# Shaping a minibinder against an ACT domain-containing protein

The target is a bacterial ACT domain-containing protein, and the sequence shown may be one domain of it. Its binding site spans several strands and their loops, mixing hydrophobic and charged side chains.

Target sequence: MSITQLSVFVENKPGHLADALGTLAAGGVNVLSFTIADTTDYGILRLVVDQVERAEAILSSTGYTVVDHQVVCAVLPNEPGVLAAVARLVSDSGLDIEYIYLGARDSLLLKTEEFERLEILLIENGFRVLGPGDLR

Starting minibinder, 91 residues: SAEYLSEESLKKKYREILEEAIKKGLSFRELMNKALKWVLREFGNPEELKFALDTLKRFMQDPKVVKILEKYYSKEEMEEPGFSVFLPKRR

Predicted structure:
């Protein structure tokens, strides 16, 4: 079962990213992992949080555009070459991976439309895949 | 997706969203939210996402579209924080 990631549109202006994160903090939501798809004018803040529904409600009620996506979370044992092995496996699979970023506690977050196929591939090759309950 | 990777196709989609928003009496914030949600759901690839957002900016700033927006939305409504990057610059 995949992880819910929030994607938040933020204008790329001074203070706007900090305001979005501050809104979550004020609401008692902890950000477990994030990445930013940033351009000259726009920022897409991608968040994994401890309280998805609360985060979504807080951000939406404050006026942010928020959507949710499913991402696959794989544990990376703390050993040389593990990240390279995952990258090779994914590359050889032919899966269209939209983006990848680091998660909490030595994990990797991967976005693909075929997330179930990616989960199976990773499990078959000995990687632990985390579900929502594993991130608390 | 590949279906929406041309400026013409994207602008057609944004016009459909605008027309539906007007028909349903949605606020400017609701219009922008609908357009941005569609973009965020449709495009994950960074280059496609940037192209879609840049095209939305060009659509919103087209003089013909600006006239439509000004007919249905107040200047105060359109100047609310969060969407100024998509509006014609006054300076």
């Amino acid at each position: 079962m995949s992880i819910t990631q929030l994607s938040v549109f933020v204008e790329n202006k001074p203070g706007h990213l900090a305001d979005a994160l501050g809104t979550l903090a004020a609401g008692g939501v902890n950000v477990l992992s994030f990445t930013i798809a940033d351009t000259t004018d726009y920022g897409i803040l991608r968040l994994v949080v401890d309280q998805v529904e609360r985060a979504e409600a807080i951000l939406s009620s404050t006026g942010y555009t928020v959507v949710d996506h499913q991402v696959v979370c794989a544990v990376l044992p703390n050993e040389p070459g593990v990240l390279a092995a995952v990258a090779r496996l994914v590359s050889d699979s032919g899966l269209d991976i939209e983006y990848i970023y680091l998660g909490a506690r030595d994990s990797l977050l991967l976005k693909t439309e075929e997330f179930e196929r990616l989960e199976i591939l990773l499990i078959e090759n000995g990687f632990r895949v985390l579900g929502p309950g594993d991130l608390r | 997706s590949a279906e929406y990777l041309s400026e013409e196709s994207l602008k057609k989609k944004y016009r459909e969203i605008l027309e539906e928003a007007i028909k349903k009496g949605l606020s400017f914030r609701e219009l922008m939210n609908k357009a941005l949600k569609w973009v965020l759901r449709e495009f994950g690839n960074p280059e496609e996402l940037k192209f879609a957002l840049d095209t939305l900016k060009r659509f919103m700033q087209d003089p013909k579209v600006v006239k439509i927006l000004e007919k249905y939305y107040s200047k105060e409504e359109m100047e609310e924080p969060g969407f100024s990057v998509f509006l014609p610059k006054r300076r």

The binder's second helix lays L36 and L40 against the target's F9, I44, T65 and V67. Its third helix meets target T39, D41, Y42 and I44, while a loop near its C-terminus reaches target E11 and K13. All structures and binding effects here are computed predictions, with no experimental measurements behind them. Each trial mutates the parent sequence, meaning the best design so far.

## Trial 1

What do K37L and L40T do in the second helix? The design is predicted to bind far worse. In the parent sequence, both residues rest on target V67, and L40 also meets target I44. The mutant cannot be placed reliably, so its contacts are unknown, though a small, polar threonine may cover this hydrophobic patch poorly.

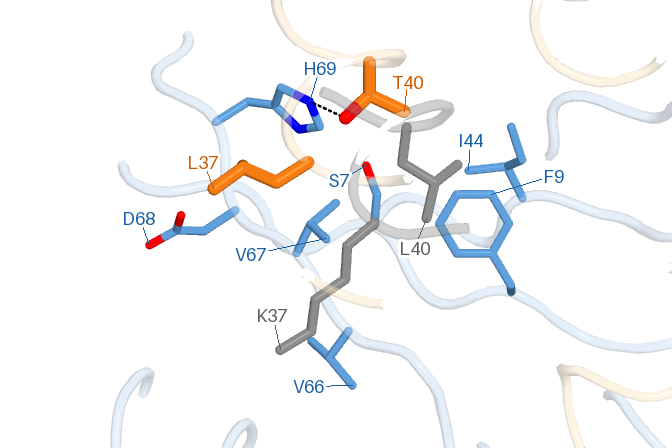
L40T and K37L near target I44, V67 and H69, with old side chains gray, new ones orange and target residues blue. Dashes in these pictures mark polar contacts in a single prediction; the text goes by what most predictions agree on, which may be fewer bonds.

## Trial 2

How do two aromatics, N45Y and D54W, fare? Predicted binding is about the same. In the loop between the second and third helices, N45 only grazes target E98, whereas tyrosine lies against it and hydrogen-bonds to target D96. Tryptophan, however, gives up D54's hydrogen bond to target Y42, so gain and loss may cancel.

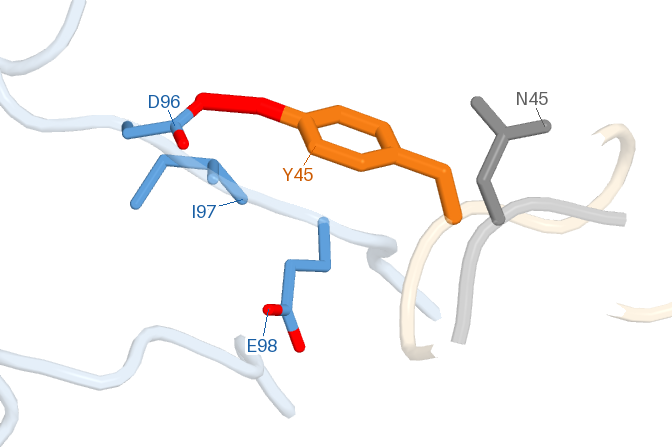
N45Y beside target D96 and E98.

## Trial 3

What follows from R29K and K57P? Modelled binding gets worse. K29 sits closer against target G63, but proline removes the salt bridge to target D41. Proline also lacks the backbone hydrogen a helix uses, which may explain why the binder's nearby K50 and L53 lose contacts.

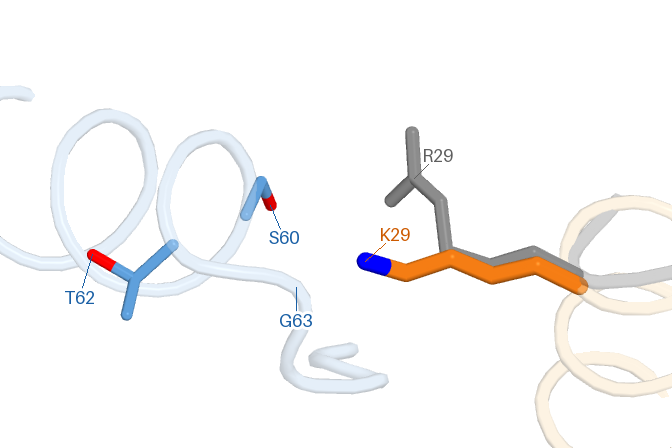
R29K near target T62 and G63.

## Trial 4

Suppose the mutations are R41D and L53I? This pair is expected to bind worse. Binder position 41 still touches target V67, but the hydrogen bonds from binder positions 53 and 54 to target Y42 disappear. Either the branched isoleucine or the charge reversal could be responsible.

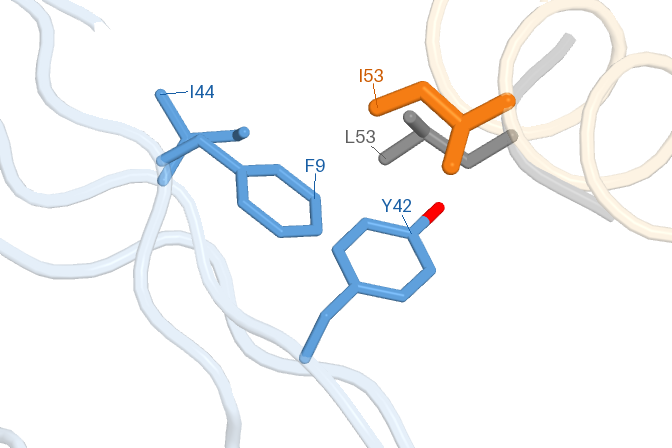
L53I among target F9, Y42 and I44.

## Trial 5

What about E42N with L49E? The design is predicted to bind better, and both mutations enter the parent sequence. In the third helix, L49 leans on target I44, whereas glutamate forms a salt bridge with target R46. Binder P46 also settles against target E98 and Y99. Binder position 42 makes no lasting contact either way, so the charge pair is the likelier cause, though it is not tested alone.

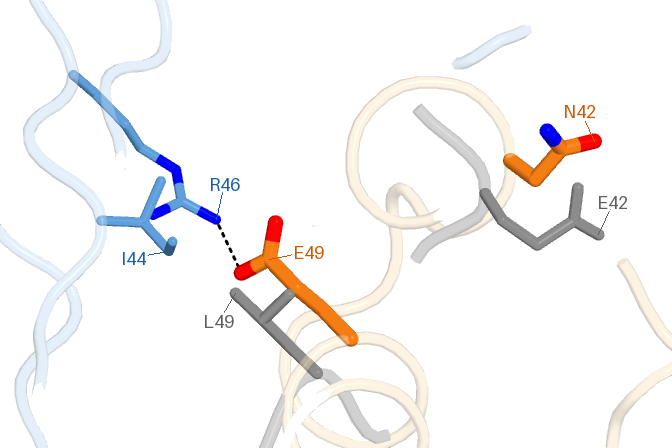
L49E and E42N, shown with target I44 and R46.

## Trial 6

What if E49L restores the leucine, alongside K57M? The prediction is for worse binding. The salt bridges to target R46 and D41 both vanish. Leucine only brushes target I44 and R46, and methionine rests on target Y42, apparently a poor exchange for paired charges.

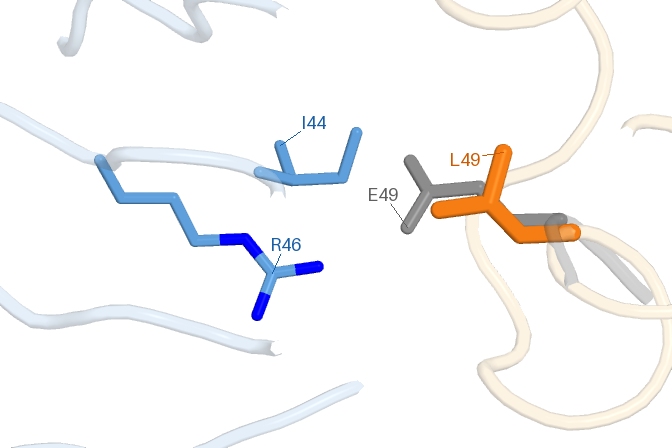
E49L beside target I44 and R46.

## Trial 7

How does the third helix take E49Y and K50W? Computed binding is far worse. Tryptophan spreads beyond the lysine's contact with target T39 to reach A37, Y42 and I44, while tyrosine replaces the salt bridge to target R46 with a hydrogen bond. The wider contact may fail to repay the lost charge pair, or the rings may be too bulky.

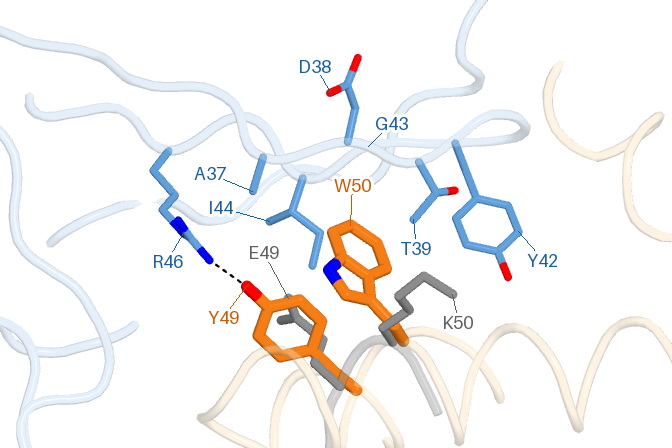
K50W and E49Y near target T39, Y42, I44 and R46.

## Trial 8

Where do L53F and D54E lead? They leave predicted binding essentially level. Phenylalanine keeps the leucine's contacts with target Y42 and I44 and adds F9, but the longer glutamate loses the hydrogen bond to target Y42. One change may offset the other.

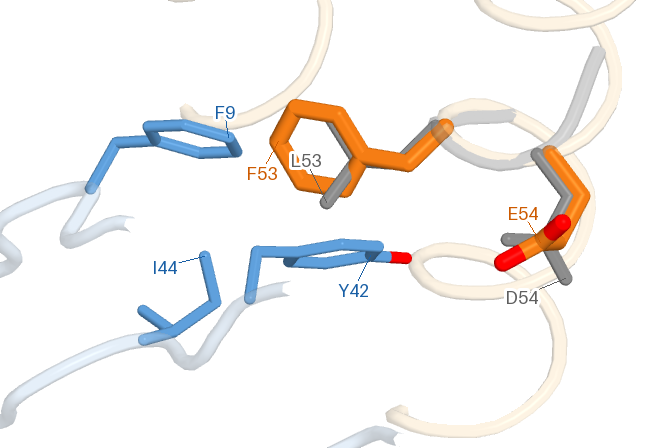
L53F and D54E with target F9, Y42 and I44.

## Trial 9

What comes of two loop mutations, N45D and V85W? The variant is predicted to bind worse. Tryptophan extends the valine's packing from target D41 to F9, E11 and Y42, but binder F86 loses its hold on F9. D45 still only skims target E98, now with a like charge. Crowding and repulsion are both plausible.

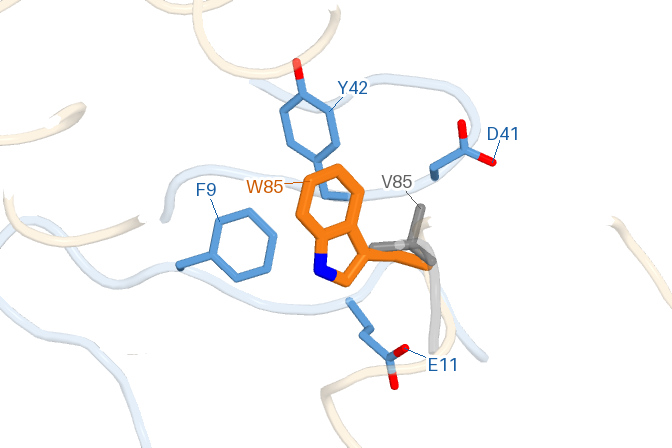
V85W among target F9, E11, D41 and Y42.

## Trial 10

And if N45K accompanies L53F? Expected binding hardly moves. Lysine gains a salt bridge to target D96, and phenylalanine again reaches target F9. Meanwhile, binder P46 leaves target E98 and binder D54 loses its bond to target Y42, perhaps balancing those gains.

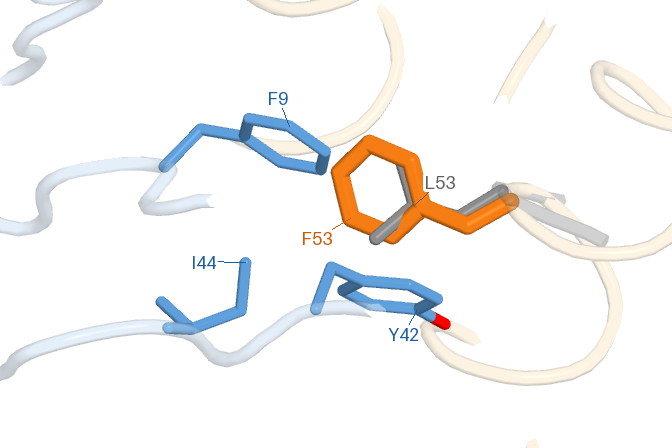
L53F against target F9, Y42 and I44.

## Trial 11

What is the effect of N33L and V85I? Binding comes out far worse in the prediction. In the second helix, leucine touches target T65 but cannot make the asparagine's hydrogen bond. I85 keeps its backbone bond to target E11 and adds packing. The lost polar partner for T65 is a suspect, as is extra bulk in the loop.

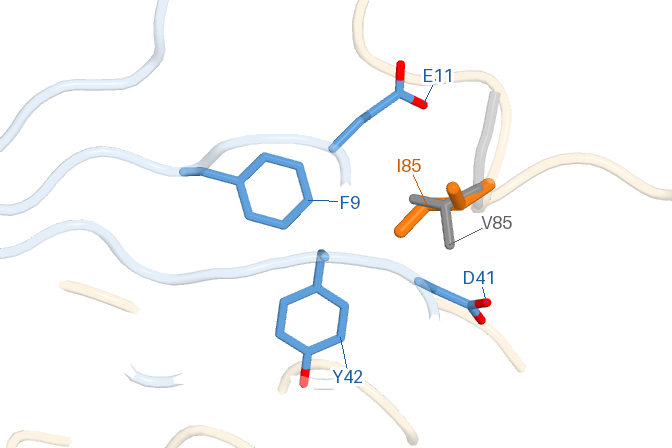
V85I near target E11, D41 and Y42.

## Trial 12

How do R41E and E49Q compare with the parent sequence? They are modelled to bind far worse. Neutral glutamine reduces the salt bridge with target R46 to a hydrogen bond, while binder E41 stays on target V67. The weaker pairing probably matters, but the charge reversal at 41 may also contribute.

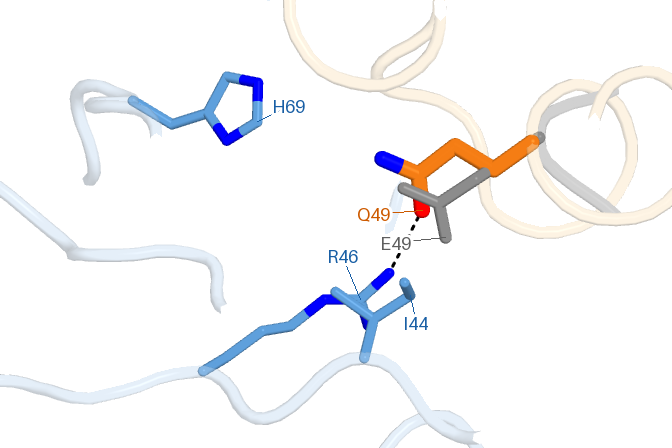
E49Q beside target I44, R46 and H69.

## Trial 13

What happens with L53V and V85N? Predicted binding is worse. The shorter valine no longer reaches target I44, and neighbouring D54 loses its bond to target Y42. Asparagine hydrogen-bonds to the backbone of target D41 in place of packing there, which seems insufficient compensation.

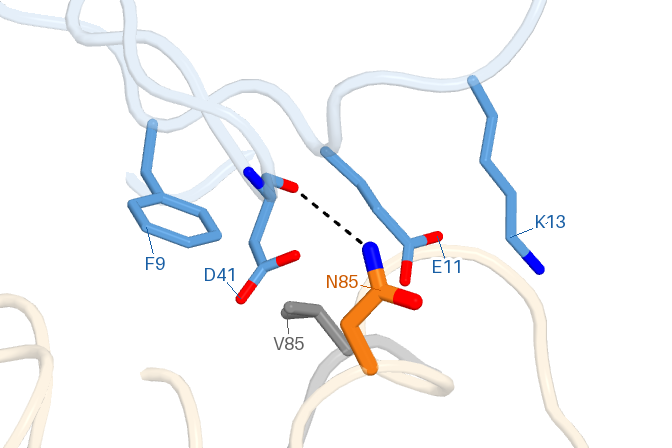
V85N near target E11 and D41.

## Trial 14

What do the branched side chains of K50V and L53I bring? The design is predicted to bind about as well as before. V50 keeps contact with target T39 and gains a backbone hydrogen bond to target Y42. I53 trades target I44 for F9, so hydrophobic coverage appears to shift without growing.

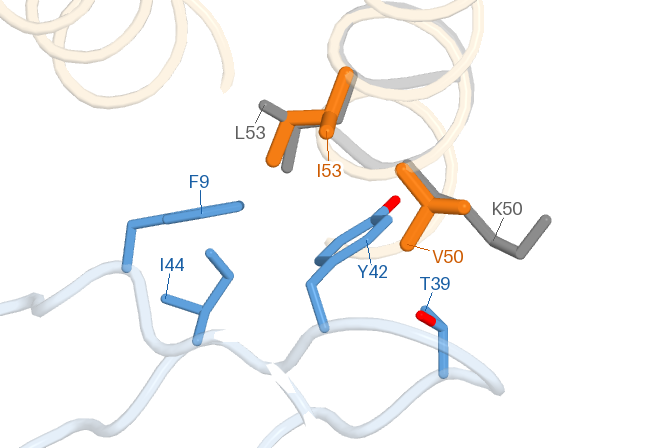
L53I and K50V with target F9, T39, Y42 and I44.

## Trial 15

What of two histidines, N33H and N45H? Computed binding is better, and both join the parent sequence. H33 keeps the hydrogen bond to target T65 and adds packing against it. H45 turns a glancing touch on target E98 into packing on D96 and E98, with a hydrogen bond to D96. A polar ring plausibly suits both spots, though neither mutation can claim the credit alone.

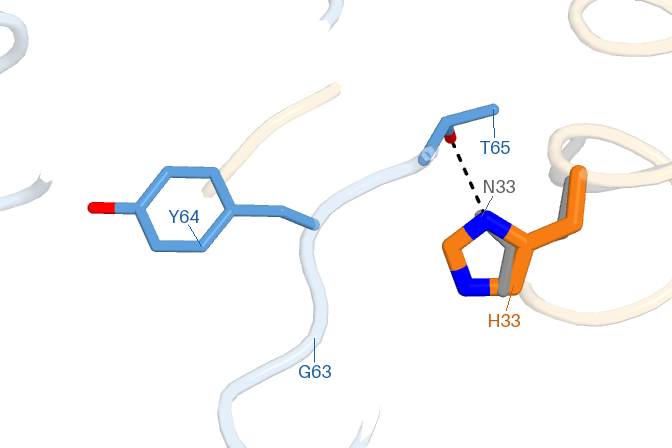
N33H beside target G63, Y64 and T65.

## Trial 16

How do L40I and G44A play out? The pair is expected to bind worse. I40 retains the leucine's contacts with target I44, V67 and H69, and alanine sits more firmly on target E98 than glycine does. These contacts do not explain the decline.

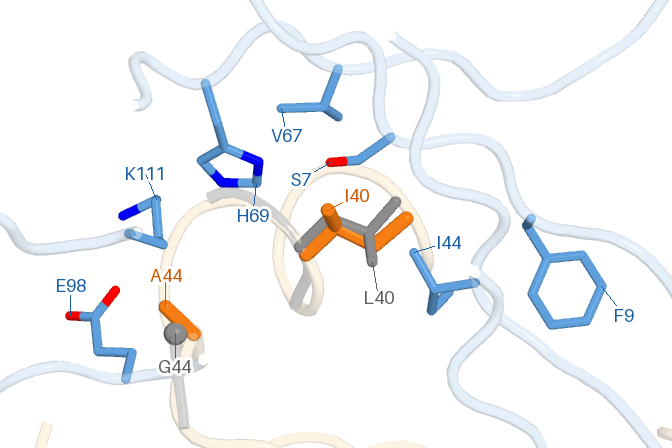
L40I and G44A with target I44, V67, H69 and E98.

## Trial 17

What if P46R is paired with E49L? Modelled binding stays about the same. The salt bridge to target R46 goes, but binder G44 now hydrogen-bonds to that arginine through its backbone. The binder's new arginine exchanges the proline's contact with target Y99 for a bond to the backbone of target D38. These bonds may make up the loss.

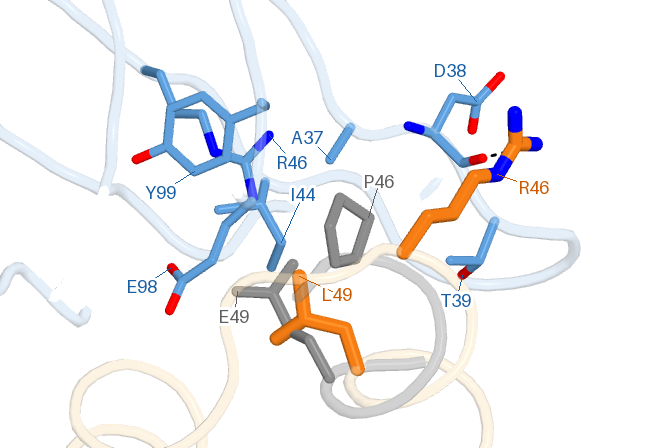
E49L and P46R near target D38, R46 and Y99.

## Trial 18

Where do L36Y and E49D take the design? It is predicted to bind far worse. Aspartate keeps the salt bridge to target R46, and tyrosine still meets target F9 and T65, yet binder S84 loses its hydrogen bonds to target E11. A bulkier ring or a shorter acid may shift how the binder sits.

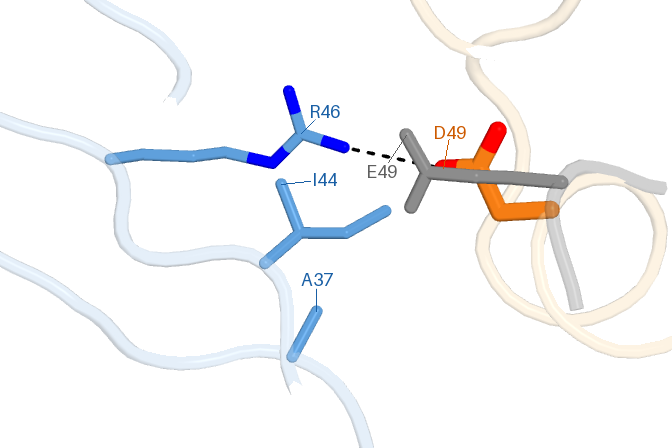
E49D beside target A37, I44 and R46.

## Trial 19

What results from E49K and F86S? Predicted binding is far worse. Lysine puts a positive charge beside target R46, turning attraction into likely repulsion, and serine gives up the phenylalanine's contact with target F9. Both changes probably cost something.

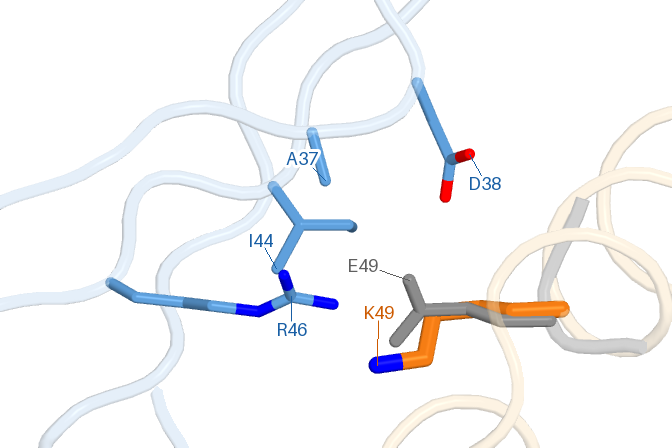
E49K near target I44 and R46.

## What the target wants

The best design comes from trial 15 and carries N33H, E42N, N45H and L49E. It is predicted to bind far better than the starting design, with a confidently modelled interface.

Final sequence: SAEYLSEESLKKKYREILEEAIKKGLSFRELMHKALKWVLRNFGHPEEEKFALDTLKRFMQDPKVVKILEKYYSKEEMEEPGFSVFLPKRR

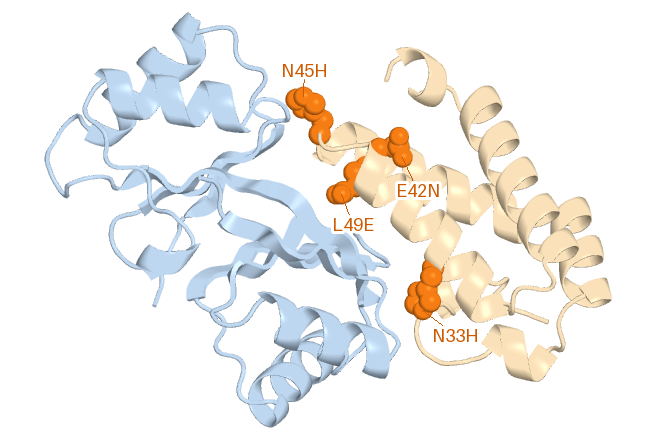
The final complex, with the target pale blue, the binder pale orange and the side chains of N33H, E42N, N45H and L49E as orange spheres.

The predictions favor a hydrophobic centre, with binder L36, L40, L53 and F86 covering target F9, Y42, I44 and V67. Position 53 accepts phenylalanine or isoleucine in some pairings, without a clear gain.

Around that centre, they favor matched polar partners: glutamate at binder position 49 for target R46, lysine at 57 for target D41, and histidines at 33 and 45 for target T65 and D96. Binder S84 and V85 hold target E11 through hydrogen bonds.

They generally disfavor giving up the salt bridges without replacement bonds. Designs with an acid at binder position 41, proline at 57, or substitutions at 36, 40, 85 or 86 also fare worse, although paired mutations leave the individual blame uncertain. Simply adding contact with large aromatic side chains brings no predicted advantage.